A glycine at the start of a short helix is the most distinctive residue of this site, since its lack of a side chain leaves the backbone open to a partner. It belongs to the target, a (3R)-hydroxymyristoyl-ACP dehydratase from Candidatus Accumulibacter, and the binder was a 124-residue nanobody. All structures and binding effects below were computed, and none was measured.

Target sequence: MCLMPHVQQIRIDDTSATLQLTVVPSLDYFPGHFPNHPILPGVVQVDWVVRLARQYLGVRCTGFSALRALKFSAPILPGRRLSLQIDWSPERQCLDFAYCDGKRPMSSGQIFFAIGAAG

Starting nanobody: EVQLVESGGGLVRAGGSLRLSCAASLRSSSDRVVEMGWFRQDPGKEREFVAAINWSSGSTSYPDSVKGRFTISKDNARNAVYLQMNNLKPEDTAVYYCAVLVRLSSPGLFGFYWGQGTQVTVSS

Numbering runs sequentially along each chain, with no antibody scheme. The glycine is target Gly42, and in the starting model it lay against the nanobody's CDR1. CDR2 sat by target Pro41, CDR3 covered the target's Phe64 to Phe72 stretch, and framework Glu46 formed a salt bridge with target Arg51. Each round was compared with the working design, the best one up to that point.

## Round 1: positions 57 and 60

In the variant carrying p.Ser57His and p.Thr60Ala, the predicted interaction with the target was essentially preserved. Both positions lie in CDR2. Ser57 had no stable contact, and histidine only grazed target Ile39. Thr60 had brushed target Tyr29 and Pro31, while alanine brushed Tyr29 alone. Such marginal contacts probably offered little to gain or lose, and the starting sequence remained the working design.

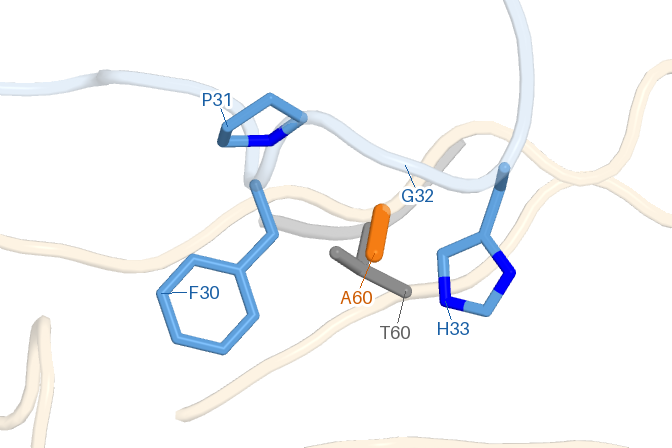
The p.Thr60Ala mutation near target Phe30, Pro31, Gly32 and His33, with the old side chain gray, the new one orange and target residues blue. Only one of the repeated predictions is pictured each time, with dashes for its possible hydrogen bonds; the discussion ignores those that don't recur across predictions.

## Round 2: position 110

The p.Phe110Trp variant showed better predicted binding. In CDR3, Phe110 had made a backbone-to-backbone hydrogen bond with target Leu67 and rested on Leu70. Tryptophan kept both, extended its packing to Leu67 and Phe72, and hydrogen-bonded to the Leu70 backbone. The larger indole, with its NH donor, seemed to suit a broad hydrophobic patch edged by exposed backbone. Trp110 joined the working design.

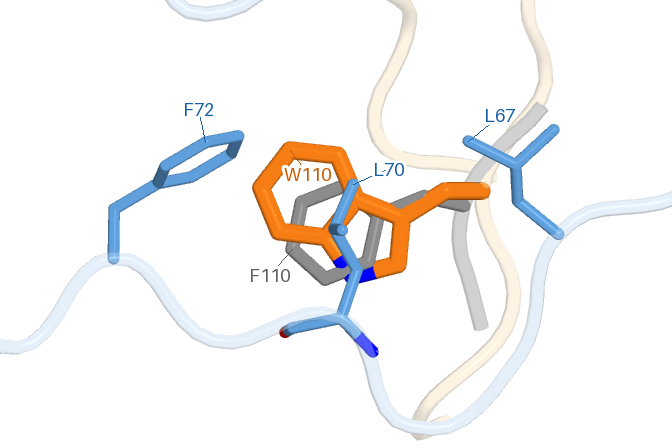
The p.Phe110Trp mutation with target Leu67, Leu70 and Phe72.

## Round 3: positions 59 and 109

The pair p.Ser59Arg and p.Leu109Pro was predicted to be a large regression from the working design. Ser59 in CDR2 had lightly touched target His37, and Leu109 in CDR3 had lain against target Arg68. The mutant could not be placed reliably on the target. Arginine may have crowded the His37 loop, or proline may have distorted CDR3, but the two could not be separated. Neither was kept.

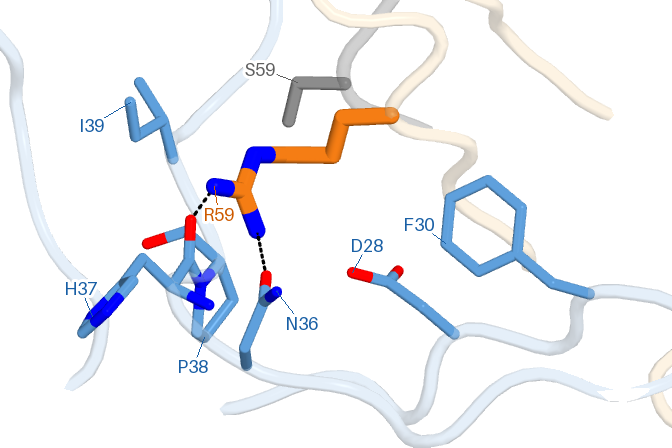
The p.Ser59Arg mutation near target Asn36, His37, Pro38 and Ile39.

## Round 4: position 110

The modeled complex suggested that p.Trp110Tyr loosened binding relative to the working design. Tyrosine retained the backbone bond to target Leu67 and the packing on Leu70, but gave up the packing on Leu67 and Phe72 and the hydrogen bond to Leu70. Framework Glu48 also left target Cys2. Tyrosine's contacts matched those of the original phenylalanine, suggesting that a single ring was too small to span the patch. Trp110 stayed.

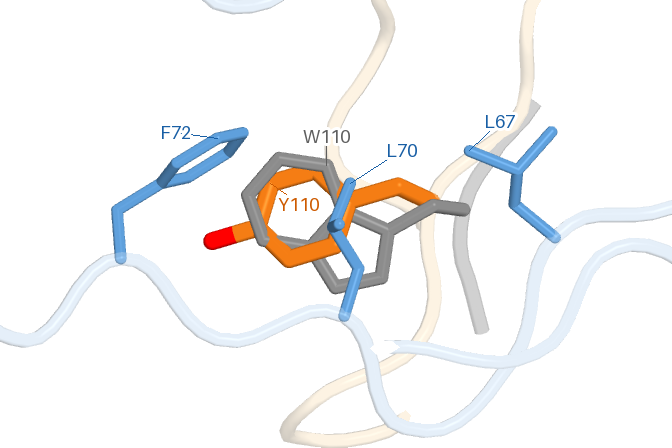
The p.Trp110Tyr mutation with target Leu67, Leu70 and Phe72.

## Round 5: position 35

With p.Glu35Val, the binder's predicted affinity fell sharply. Glu35 in CDR1 had packed against target Pro41 and Val43 and hydrogen-bonded to the backbone of Gly42 and Val43. The first turn of a helix has unpaired NH groups that a carboxylate can cap. Valine cannot accept those bonds, which may be why no dependable complex emerged. The mutation was discarded.

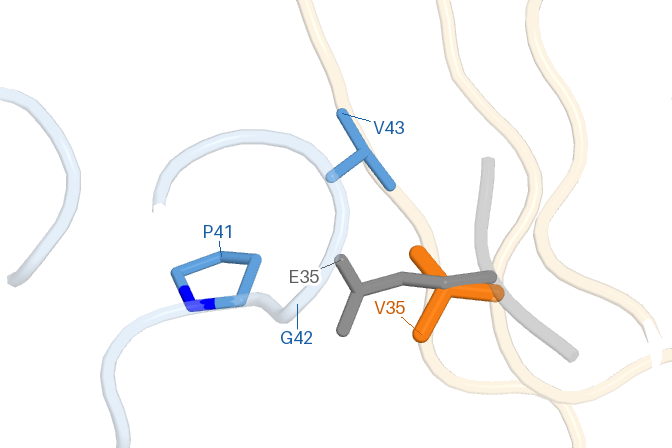
The p.Glu35Val mutation with target Pro41, Gly42 and Val43.

## Round 6: position 112

For the p.Phe112Ser mutant, predicted target binding was greatly diminished. Phe112 in CDR3 had nestled among target Val43, Val46, Phe64 and Leu67, and with serine the binding mode became uncertain. A small polar side chain would presumably leave that greasy pocket unfilled. Phe112 was retained.

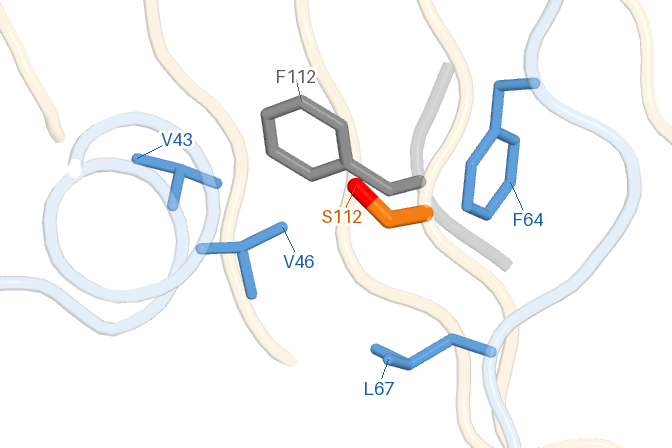
The p.Phe112Ser mutation with target Val43, Val46, Phe64 and Leu67.

## Round 7: positions 108 and 109

In the variant with p.Gly108Ser and p.Leu109Val, the computed interaction was weakened. Gly108 had shared a backbone hydrogen bond with target Ala69, and Leu109 had leaned on Arg68, but neither replacement held a contact.

Elsewhere in the binder, Trp110 lost its backbone bond to target Leu67, Leu101 left Leu70, and Phe112 left Phe64, which Trp114 now touched. CDR3 appeared to have slipped along the target strand, though either mutation could have caused this. Both were dropped.

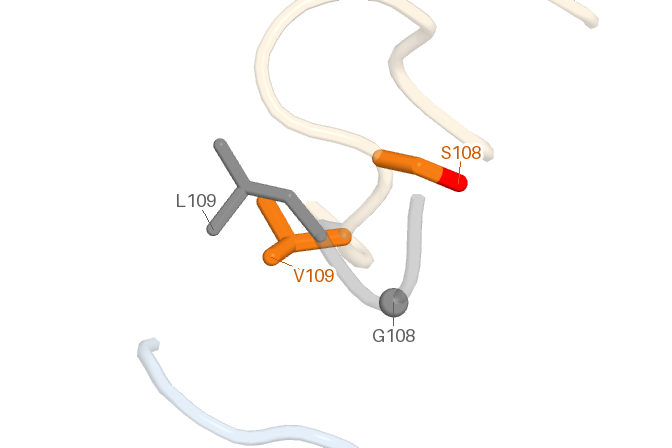
The p.Gly108Ser and p.Leu109Val mutations, with the old binder laid onto the new pose and no target residue close enough to draw.

## Round 8: positions 35 and 59

The variant combining p.Glu35His and p.Ser59Arg showed much poorer predicted binding. No trustworthy arrangement was found to replace Glu35's bonds to the target helix or Ser59's light touch on target His37. Histidine is bulky and lacks the negative charge that suits the start of a helix. However, Arg59 had also been present in round 3, so it remained a suspect too. The working design was unchanged.

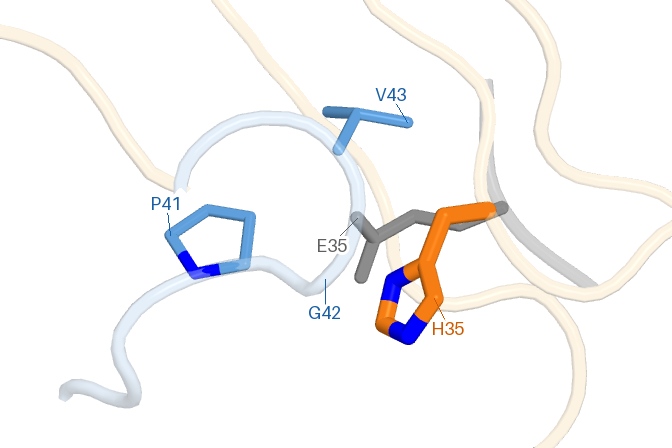
The p.Glu35His mutation with target Pro41, Gly42 and Val43.

## Round 9: position 112

The p.Phe112Trp mutation brought no clear predicted change from the working design. Tryptophan kept target Val46, Phe64 and Leu67 and exchanged Val43 for Asp47. Nearby, binder Leu101 shifted from target Leu70 to Gly42, and binder Glu35 stopped packing on Val43. The pocket apparently accepted a larger aromatic by trading contacts, without net benefit, so Phe112 stayed.

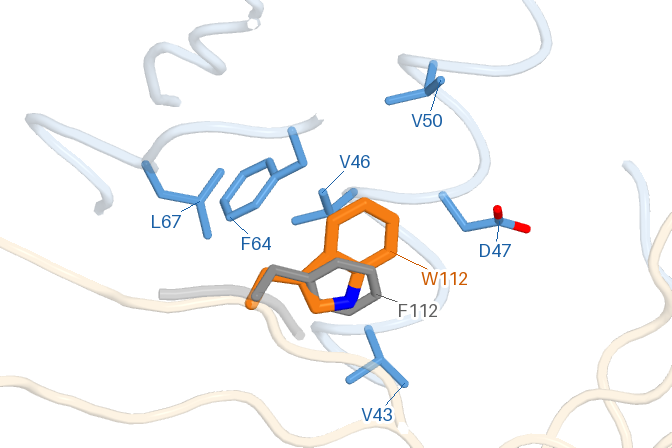
The p.Phe112Trp mutation with target Val43, Val46, Asp47, Phe64 and Leu67.

## Round 10: positions 59 and 112

Modeling suggested that p.Ser59Met together with p.Phe112Leu loosened binding. Methionine packed against target His37, which serine had only skimmed. Leucine held on to target Val43, Val46 and Phe64 but no longer reached Leu67, and binder Glu48 lost target Cys2. An underfilled pocket would fit the earlier results at position 112, although methionine could have contributed. Neither mutation was adopted.

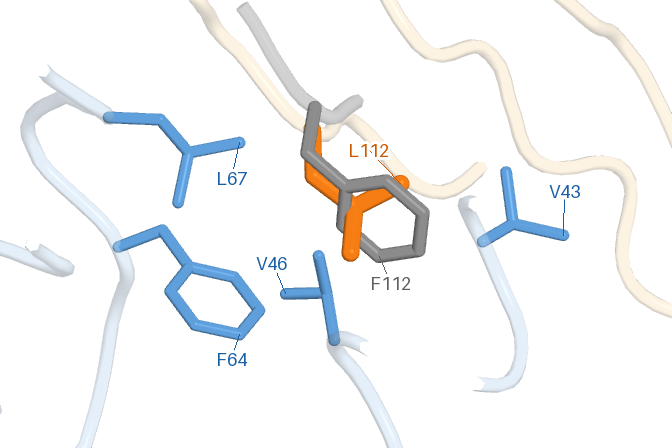
The p.Phe112Leu mutation with target Val43, Val46, Phe64 and Leu67.

## Round 11: positions 34 and 100

When the binder was modified by p.Val34Tyr and p.Val100Ile, its predicted affinity rose. Val34 in CDR1 had made no lasting contact, whereas tyrosine reached target Phe72, placing one aromatic against another. Position 100 in CDR3 stayed clear of the target with either residue, though neighboring Leu101 gained target Gly42. Tyrosine offered the more visible explanation, but this round could not divide the credit. Both entered the working design.

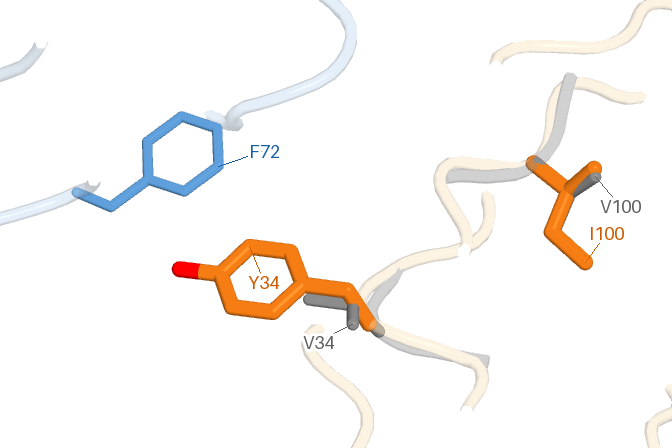
The p.Val34Tyr and p.Val100Ile mutations with target Phe72.

## Round 12: position 35

For the p.Glu35Asp mutant, predicted target binding was enhanced. Aspartate preserved the hydrogen bonds to the backbone of target Gly42 and Val43, and packed on those residues where glutamate had been packing on Pro41. Binder Tyr34 gained target Gly42, while in CDR2 Asn54 met target Ile39 and the Thr60 backbone bonded to target Asn36. The shorter acid may have capped the helix while letting the surrounding loops settle closer. Asp35 was carried forward.

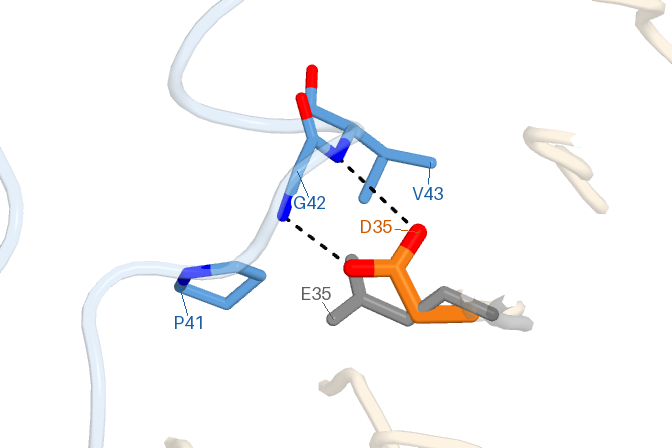
The p.Glu35Asp mutation with target Pro41, Gly42 and Val43.

## Round 13: positions 52 and 61

In the variant bearing p.Ala52Leu and p.Ser61Asn, the predicted interaction was severely weakened. Both original CDR2 residues had sat against target Pro41, and Ser61 had also hydrogen-bonded to the backbone of target Ile39. The mutant gave no reliable complex. Each replacement is larger, so crowding around the proline was plausible, though it could not be pinned on either. Both were rejected.

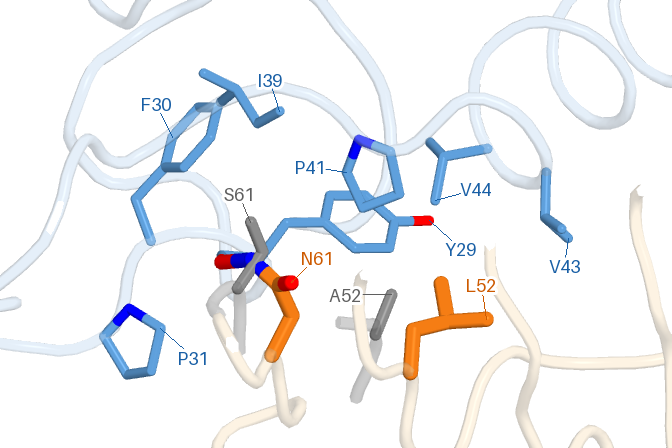
The p.Ser61Asn and p.Ala52Leu mutations near target Phe30, Ile39, Pro41 and Val44.

## Round 14: position 110

The p.Trp110Ile variant showed far poorer predicted binding. Isoleucine maintained the backbone bond to target Leu67 and the packing on Leu67 and Leu70, but fell short of Phe72. Binder Gly108, Leu109 and Tyr34 also lost their respective contacts with target Ala69, Arg68 and Gly42. Hydrophobicity alone seemed insufficient, and the broad indole may have been bracing its neighbors as well. Trp110 was kept.

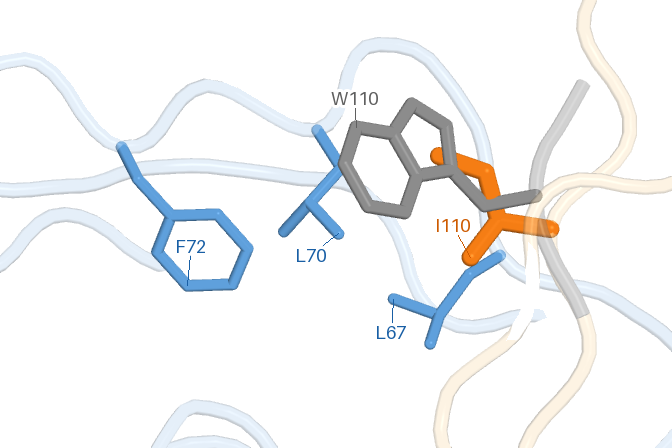
The p.Trp110Ile mutation with target Leu67, Leu70 and Phe72.

## Round 15: position 108

The p.Gly108Ala mutation was computed to be a major step back from the working design. Alanine lost glycine's backbone bond to target Ala69 and made no other firm contact. Binder Leu109 left target Arg68, and Trp110 lost its backbone bond to Leu67, despite gaining a hydrogen bond to the Leu70 backbone. As with serine in round 7, adding a side chain may have prevented a close approach or a backbone shape that glycine allowed. Gly108 stayed.

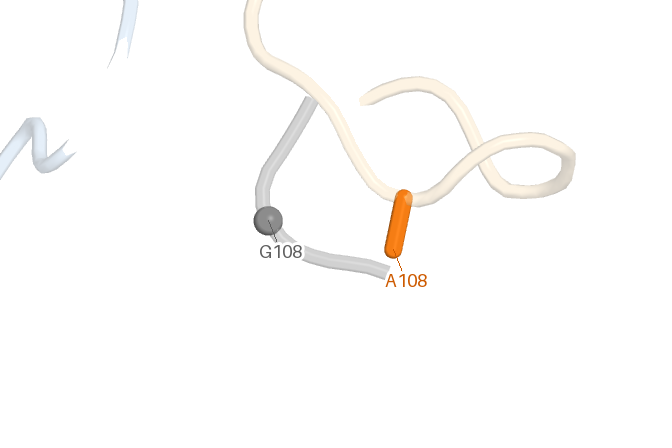
The p.Gly108Ala mutation, with the old binder laid onto the new pose and no target residue close enough to draw.

## Round 16: position 34

The modeled complex suggested that p.Tyr34Val loosened binding substantially. Tyrosine had packed on target Gly42 and Phe72, and valine reached neither. Because Ile100 and Asp35 remained in place, this reversion isolated the value of Tyr34 in that background, while leaving Ile100's own contribution unknown. Tyr34 was retained.

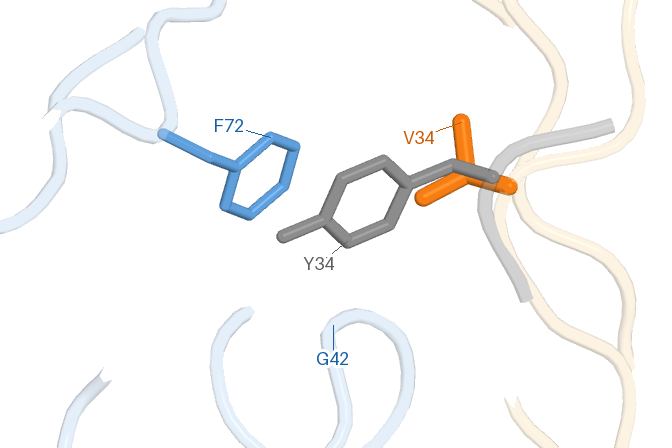
The p.Tyr34Val mutation with target Gly42 and Phe72.

## The best design and what the target favors

The best design was the one from round 12, carrying p.Val34Tyr, p.Glu35Asp, p.Val100Ile and p.Phe110Trp. It was predicted to bind far better than the starting nanobody, with a confidently modeled interface.

Final sequence: EVQLVESGGGLVRAGGSLRLSCAASLRSSSDRVYDMGWFRQDPGKEREFVAAINWSSGSTSYPDSVKGRFTISKDNARNAVYLQMNNLKPEDTAVYYCAILVRLSSPGLWGFYWGQGTQVTVSS

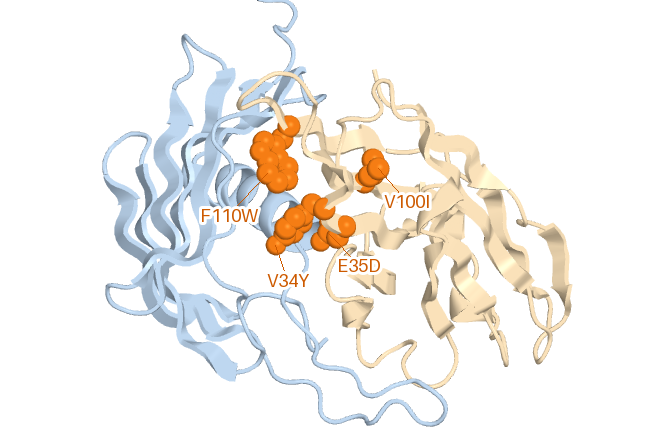
The whole final complex, with the target pale blue, the binder pale orange and the side chains that differ from the start as orange spheres.

The predictions favored an acid at binder position 35, preferably aspartate, to cap the target helix at Gly42 and Val43. Around target Phe72 they favored large aromatics, with Tyr34 also covering Gly42 and Trp110 spanning Leu67 and Leu70. Position 112 did best with phenylalanine or tryptophan in the pocket by target Val46, Phe64 and Leu67. Glycine at 108 appeared to let CDR3 pair its backbone with target Ala69 and Leu67. The framework contacts of Phe39, Glu46 and Phe49 were present in both the starting and final models, but those positions were never varied.

The predictions argued against removing the acid at 35, shrinking the aromatics at 34, 110 or 112, and adding a side chain at 108. With less certainty, since these mutations came only in pairs, they favored keeping Leu109 against target Arg68, avoiding arginine at 59, and leaving Ala52 and Ser61 small beside target Pro41.